Designing a minibinder against a DUF985 domain-containing protein

The surface that the binder covers on its target, a DUF985 domain-containing protein from Burkholderiaceae, is made largely of loops, with a short stretch of strand and a turn of helix. Aromatic and aliphatic side chains lie there among charged ones, many of them glutamates. The binder is a helical minibinder of 71 residues. Every structure and outcome described here comes from a structure prediction model, and no binding has been measured.

The target sequence, which may be one domain of the protein, is: MPDSRANAEQLIRRFDLKPHPEGGFFAETYRSAARVLRAGEPSETENTRAASTAIYYLLCDGAHSAWHRIRSDEVWHFYAGEPLLVHVLDESDAGGALVTHRLGNPLTHPDTVCQAVVPAGMWFAAECADPVAFALVGCTVAPGFEFSEFELAELDSLKARHPRHAELIGRLGPAR

The starting binder sequence is: MRERLYKQARYLFLPYFSEEELEELFEDFMEYYNEKTGGRLEEELENEEFFREANRELMRYLDEQYRRRNR

Modelled complex:
Amino acid sequence: MPDSRANAEQLIRRFDLKPHPEGGFFAETYRSAARVLRAGEPSETENTRAASTAIYYLLCDGAHSAWHRIRSDEVWHFYAGEPLLVHVLDESDAGGALVTHRLGNPLTHPDTVCQAVVPAGMWFAAECADPVAFALVGCTVAPGFEFSEFELAELDSLKARHPRHAELIGRLGPAR
Amino acid sequence: MRERLYKQARYLFLPYFSEEELEELFEDFMEYYNEKTGGRLEEELENEEFFREANRELMRYLDEQYRRRNR
Repeated sequence: MPDSRANAEQLIRRFDLKPHPEGGFFAETYRSAARVLRAGEPSETENTRAASTAIYYLLCDGAHSAWHRIRSDEVWHFYAGEPLLVHVLDESDAGGALVTHRLGNPLTHPDTVCQAVVPAGMWFAAECADPVAFALVGCTVAPGFEFSEFELAELDSLKARHPRHAELIGRLGPAR
Repeated sequence: MRERLYKQARYLFLPYFSEEELEELFEDFMEYYNEKTGGRLEEELENEEFFREANRELMRYLDEQYRRRNR
């Protein structure tokens, strides 16, 4: 039977994946040459960003993507491995809703979807459903990803705003 | 909270800079940004709006420093 760690190591080598600051491994595979502005921003060159970006993203060895948000929609696309959970907190909902997307191959795990959208501005985190497994996904961001629009969550503040989910929030904080 | 800002920078950029380099760049940014905001940086870091703007500028600064290093 295939070794889950060996398969993850093969993917890292095959796609030249690098450690990701959020956790796991990634490689940017696409950055559009087309440039766009967000609505309402001045038209200076420094305010433009690529129309879209895409990465491979791999979670393995119990790593997780810590709670963060960006200013663009992010679509997660399942490619290989075992199911991966994407947890999203919607702060625009007075009830403080948590949505968990279960990404996977629905032919082998019928309760999974191949794609999920994290809307711009929502806090999200990700983990393999089984911590000894791996998952390879794609993440597309439009308008494209820029570090200036990334925000890591302050866990105490996030827990205070979402007390019903405090344990999940605390578990998926940044690695020390 | 300067510690909160450094945590953001460290999380994102530590793989790209040595810890010594990152600390130096962070201190340079903090000095610059404090002057830019008229000496209000320490007083305003509890303000979430101020924090978000400071963080955005810090990430932009570090990204620029990384790109210059890798030209």

The starting design meets the target through helices 1 and 4. Helix 1 faces target residues Pro21, Glu22, Phe147, Phe150 and Leu152, while helix 4 lies along the target segment from Glu146 to Glu151. In each trial, substitutions chosen by a script are made in the incumbent, the best design so far, and they are carried forward only if the variant ranks better.

Trial 1 makes the substitution M59W in helix 4, and the variant is a far poorer predicted binder. In the incumbent, binder Met59 rests against target Phe147 and Ser148. With tryptophan there, the model cannot place the binder reliably, so there are no new contacts to inspect. A likely explanation is that flexible methionine adapts to a space that cannot hold a rigid indole ring.

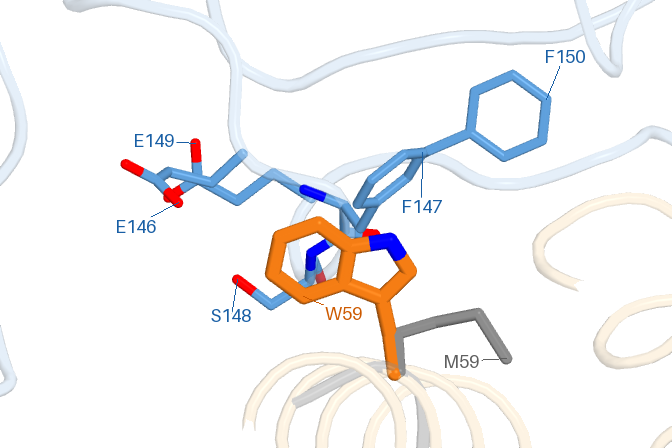
M59W, with the variant laid onto the earlier design's pose, showing the old side chain in gray, the new one in orange and target residues Glu146 to Phe150 in blue. Here and below, any dashes link polar atoms that lie close in one sampled model; the description keeps to bonds found in a majority of the models.

Trial 2, L12F in helix 1, ranks far worse. Binder Leu12 sits against the rings of target Phe147 and Phe150, and replacing it leaves the arrangement of the complex uncertain. Phenylalanine is also hydrophobic, which suggests a problem of size or shape: aromatic neighbors do not guarantee room for another ring.

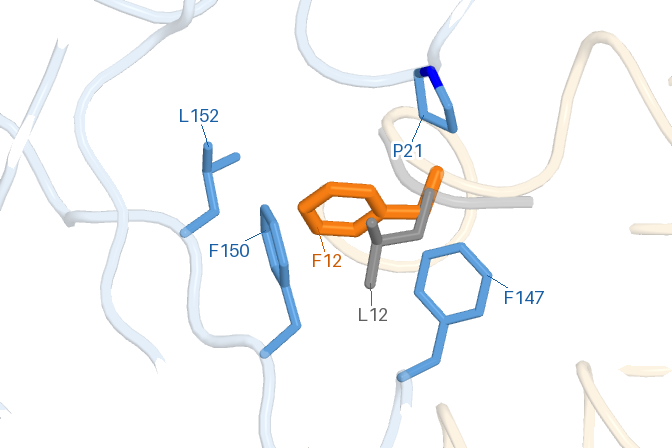
L12F in the binder, with target Pro21, Phe147, Phe150 and Leu152.

In trial 3, Q8F in helix 1 brings a large predicted loss. Binder Gln8 lies against target Leu152 and hydrogen-bonds to its backbone. A phenyl ring could in principle keep the nonpolar contact, but it cannot supply that bond. The variant has no dependable docked position, and the missing amide, the added bulk or both may be responsible.

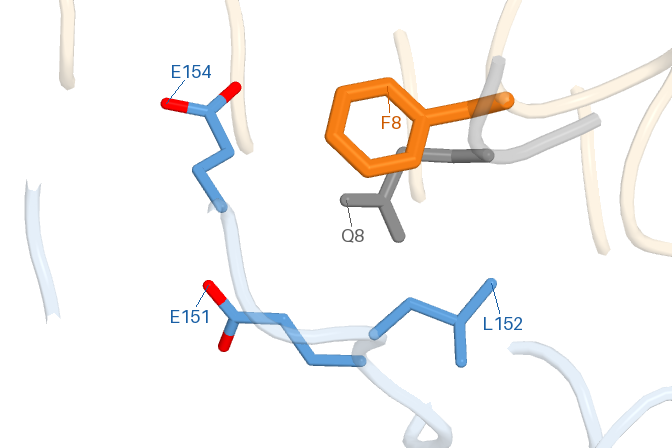
Q8F beside target Glu151, Leu152 and Glu154.

Trial 4 combines Q8D + R52H and is disfavored by the calculation, which again finds no convincing placement. Aspartate is shorter than binder Gln8, cannot donate a hydrogen bond when charged, and brings negative charge to an acidic region. In helix 4, histidine is unlikely to keep the salt bridge from binder Arg52 to target Glu151, although it may ease repulsion from target Arg69. The effects of the two substitutions cannot be separated.

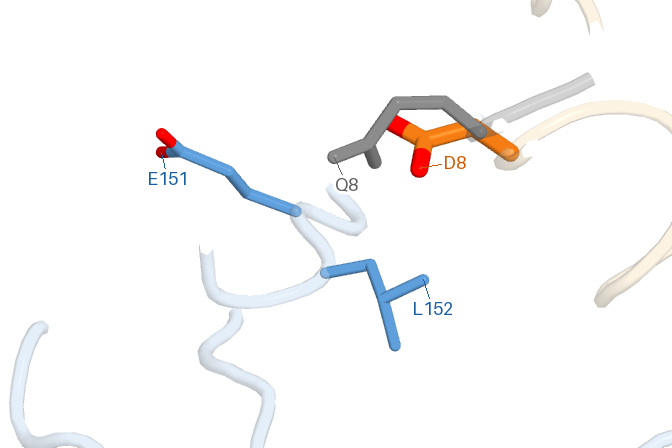
Q8D beside target Glu151 and Leu152.

Trial 5, Y11E + R60N, yields a far poorer predicted binder. Binder Tyr11, in helix 1, nestles among target Pro21, Glu22, Ala66, Phe150, Leu152 and Pro174 and hydrogen-bonds to the Glu22 backbone, whereas binder Arg60 in helix 4 only grazes target Ser148. The variant does not settle into a defined complex. Exchanging a well-surrounded ring for a carboxylate near target Glu22 is the more plausible cause, though the pair does not isolate it.

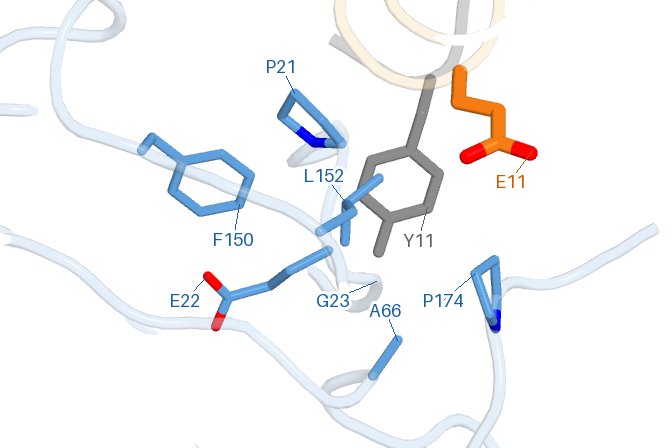
Y11E among target residues including Pro21, Glu22, Ala66, Phe150, Leu152 and Pro174.

With Y11R + D63G, trial 6 ranks worse, and its binding geometry is also unresolved. Arginine might complement target Glu22 in charge, but it probably fills the space of binder Tyr11 poorly. Glycine removes the charge of binder Asp63 from the vicinity of target Glu146, yet it also gives up a side chain that touches target Phe147 and may loosen helix 4. Either substitution could account for the loss.

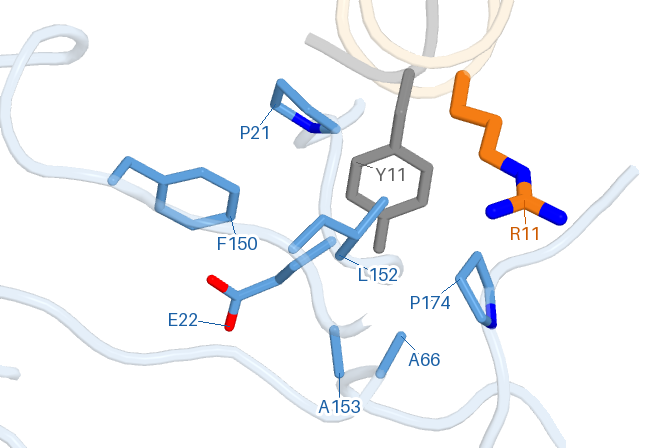
Y11R among target residues including Glu22, Ala66, Phe150, Leu152 and Pro174.

Trial 7 introduces E64R + R69K in helix 4 and produces a predicted gain, so this variant replaces the starting design as the incumbent. Neither binder position has a persistent contact with the target before or after. Elsewhere, binder Arg10 gains a salt bridge to target Glu22, and binder Arg52 loses its bridge to target Glu151. Binder Tyr11 gives up its contact with target Pro21 and its bond to the Glu22 backbone, and now lies against target His20, bonding to it through its own backbone. A more positive binder may suit this acidic surface, but the contacts do not show how either substitution causes the shift.

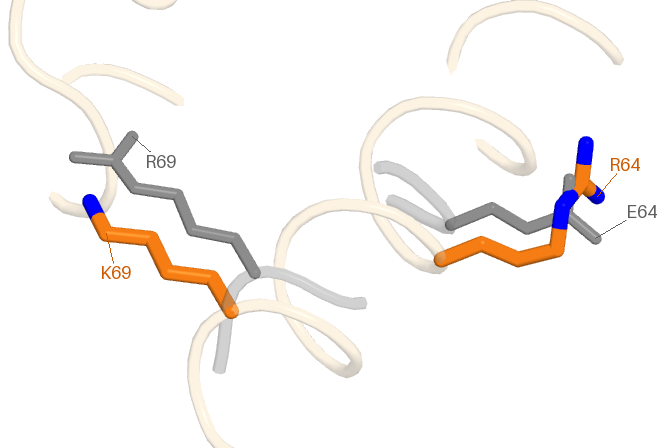
E64R + R69K in the binder, with no target residue close enough to be drawn.

Trial 8, E43R in helix 3, leaves the ranking essentially unchanged and is not carried forward. Neither side chain at this position engages the target consistently. Binder Arg60 trades its contact with target Ser148 for a salt bridge to target Glu46 and a hydrogen bond to that residue's backbone, with no net benefit. Added positive charge is evidently not sufficient by itself.

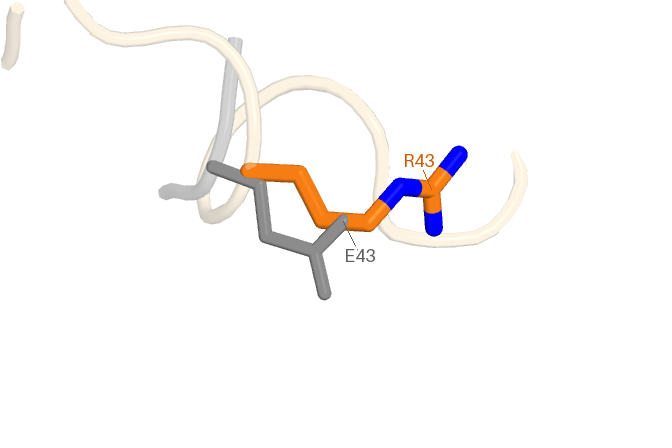
E43R in the binder, with no target residue near enough to appear.

Trial 9 tests L12P, which is a better predicted binder and becomes the incumbent. Binder Pro12 keeps the contacts that leucine makes with target Phe147 and Phe150. Around it, binder Gln8 now reaches target Glu154, binder Leu14 meets target His20, and binder Met59 meets target Phe150. The Arg10 salt bridge to target Glu22 is lost, as are the packing and hydrogen bonding of binder Tyr11 with target Ala66. Proline usually disturbs a helix because it lacks a backbone amide hydrogen. Here its compact ring, or a local bend, may let neighboring residues approach the target, a reading that also fits the loss with the larger phenylalanine.

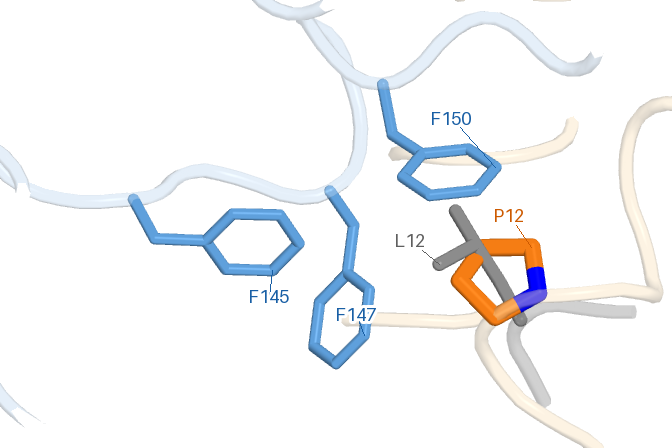
L12P facing target Phe145, Phe147 and Phe150.

In trial 10, the calculation strongly disfavors L14R in helix 1. Binder Leu14 covers target His20, Pro21 and Glu22, whereas arginine offers only a hydrogen bond to the Pro21 backbone. Binder Tyr11 also loses its packing against target His20 and Glu22, binder Pro15 parts from target His20, and binder Arg67 comes near the like charge of target Arg31. This stretch of the target appears to prefer nonpolar cover at position 14, despite the nearby glutamate.

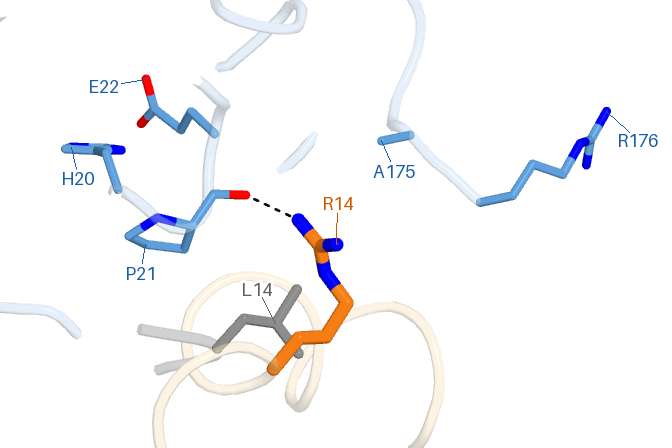
L14R with target His20, Pro21, Glu22, Ala175 and Arg176.

Trial 11, Q8W, ranks far worse. In the incumbent, binder Gln8 touches target Leu152 and Glu154 while bonding to the Leu152 backbone, and with tryptophan the model reaches no trustworthy complex. As with phenylalanine, a bulky ring seems a poor replacement for a slender amide that can pair with exposed backbone.

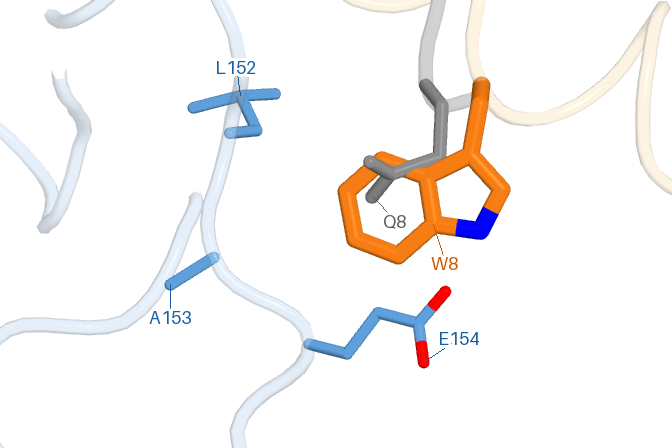
Q8W beside target Leu152, Ala153 and Glu154.

After F13L in trial 12, the design is less likely to bind, by the model. Leucine still touches target Phe147 from helix 1, as binder Phe13 does. Binder Met59, however, loses target Phe150, and the return of the salt bridge between binder Arg10 and target Glu22 does not compensate. The larger aromatic side chain may fit target Phe147 better, or may support the binder's own packing around it.

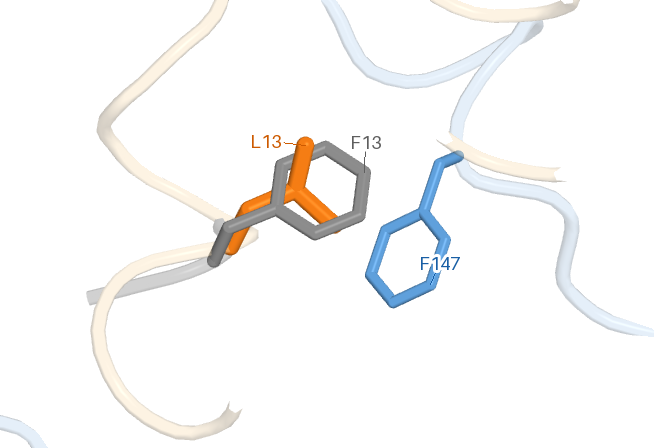
F13L next to target Phe147.

Trial 13 places Y66L in helix 4, and the calculation favors it, making it the new incumbent. Binder Tyr66 has only a glancing contact with target Phe147, while leucine settles against the ring. Binder Arg10 regains its bridge to target Glu22 and binder Tyr11 its contact with target Ala66, although binder Arg67 loses its bridge to target Glu146. Replacing a ring with leucine thus has opposite outcomes at positions 13 and 66, beside the same target residue, which suggests that local fit matters more than side-chain class.

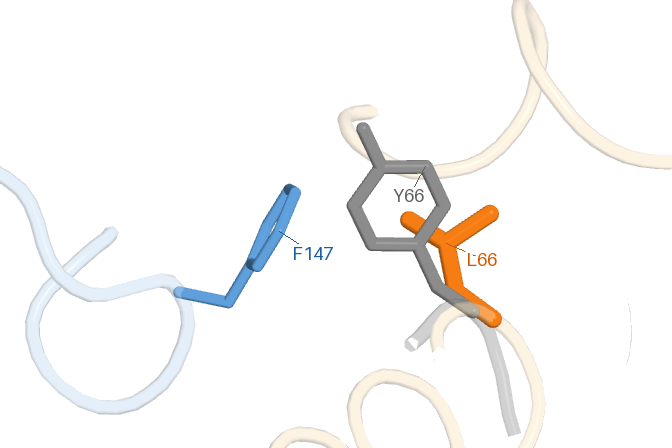
Y66L next to target Phe147.

Trial 14, Q8A, gives a predicted loss. Alanine cannot form the hydrogen bond from binder Gln8 to the backbone of target Leu152, and it scarcely reaches that residue. Binder Tyr11 gains a hydrogen bond to target Glu22 but loses target Ala66, and the salt bridge of binder Arg10 disappears. Because a small side chain also fares poorly, crowding cannot explain all the results at position 8. The reach and hydrogen bonding of glutamine are the likelier common factor.

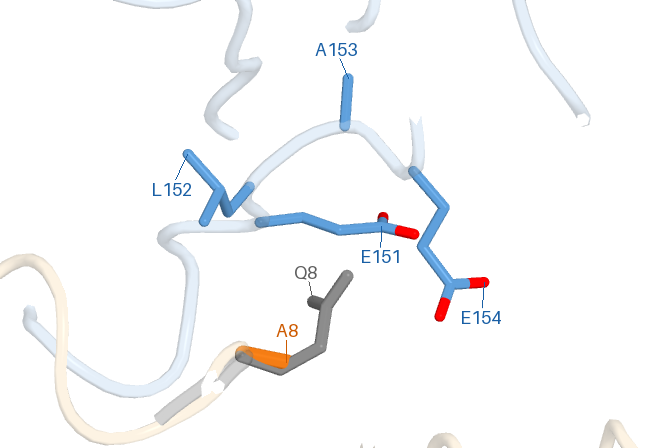
Q8A alongside target residues Glu151 to Glu154.

In trial 15, K7L in helix 1 ranks better and is carried forward. Binder Lys7 only brushes target Leu152 and Arg176, whereas leucine lies against Arg176. Binder Arg10 now also packs against that arginine, and binder Tyr11 recovers its hydrogen bond to the backbone of target Ala66. Removing a positive charge probably makes target Arg176 easier to approach, and the aliphatic part of an arginine is a reasonable partner for leucine.

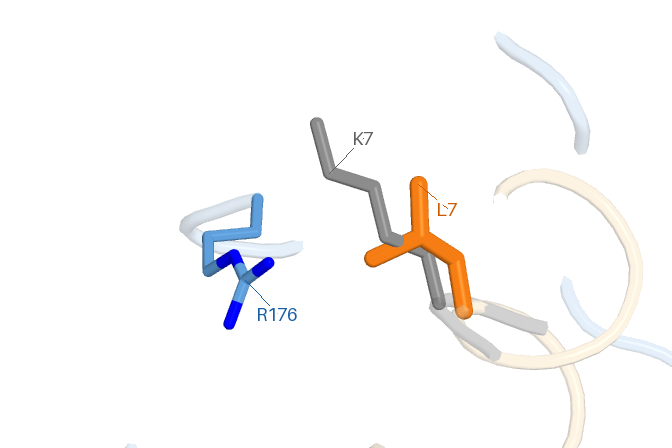
K7L next to target Arg176.

Trial 16 pairs R10Y + P15M in helix 1, and the result is a large predicted loss. Tyrosine keeps the contact of binder Arg10 with target Arg176 and removes the like charge there, but it forfeits the salt bridge to target Glu22. Methionine keeps the contacts of binder Pro15 with target Lys18, His20 and Phe26, but not with Pro21. Binder Leu14 also loses target Glu22, and binder Tyr16 loses target Lys18 and Phe26. This end of the helix appears less well seated, though neither substitution can be singled out.

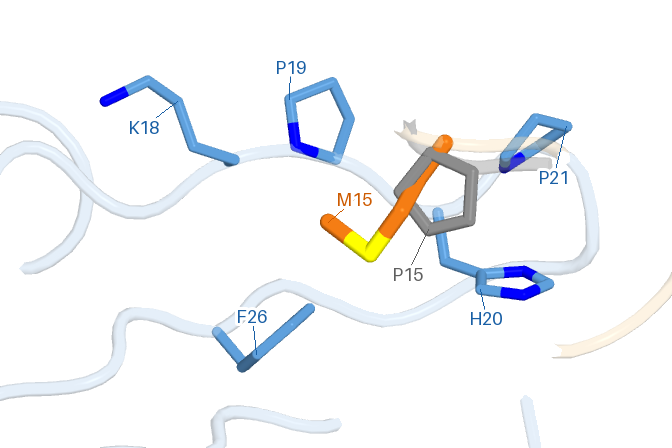
P15M with target Lys18, Pro19, His20, Pro21 and Phe26.

The best design overall is the incumbent from trial 15, which carries K7L + L12P + E64R + Y66L + R69K. It ranks far better than the starting design, and its interface is predicted with confidence.

Its sequence is: MRERLYLQARYPFLPYFSEEELEELFEDFMEYYNEKTGGRLEEELENEEFFREANRELMRYLDRQLRRKNR

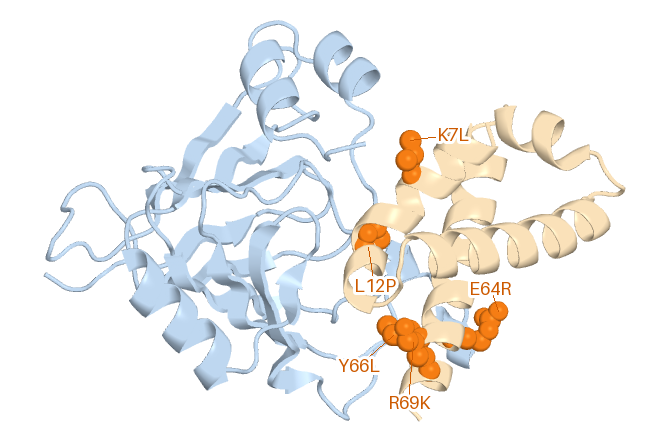
The whole final complex, with the target in pale blue, the binder in pale orange and the side chains that differ from the start as orange spheres.

Against this target, the predictions favor a binder that surrounds target Phe147 and neighboring Phe150 with closely fitted nonpolar side chains: compact Pro12 and aromatic Phe13 from helix 1, and flexible Met59 and branched Leu66 from helix 4. Along the rest of helix 1, they favor glutamine at position 8 to bond with the target Leu152 backbone, leucine at 7 against target Arg176, and leucine at 14 over target His20 to Glu22. The preferred model also has binder Tyr11 lodged among the target loops, binder Pro15 and Tyr16 against target Lys18 and Phe26, and binder Arg10 paired with target Glu22. Positions 10, 11 and 15 are varied only in combination, however, and position 16 is untested.

The predictions disfavor larger rings at binder positions 8, 12 and 59, smaller side chains at 8 and 13, and arginine at 14, and they probably disfavor a charge at 11. Added positive charge away from the interface accompanies a gain in one trial and no change in another, so it is a weaker guide than the fit of the side chains that touch the target.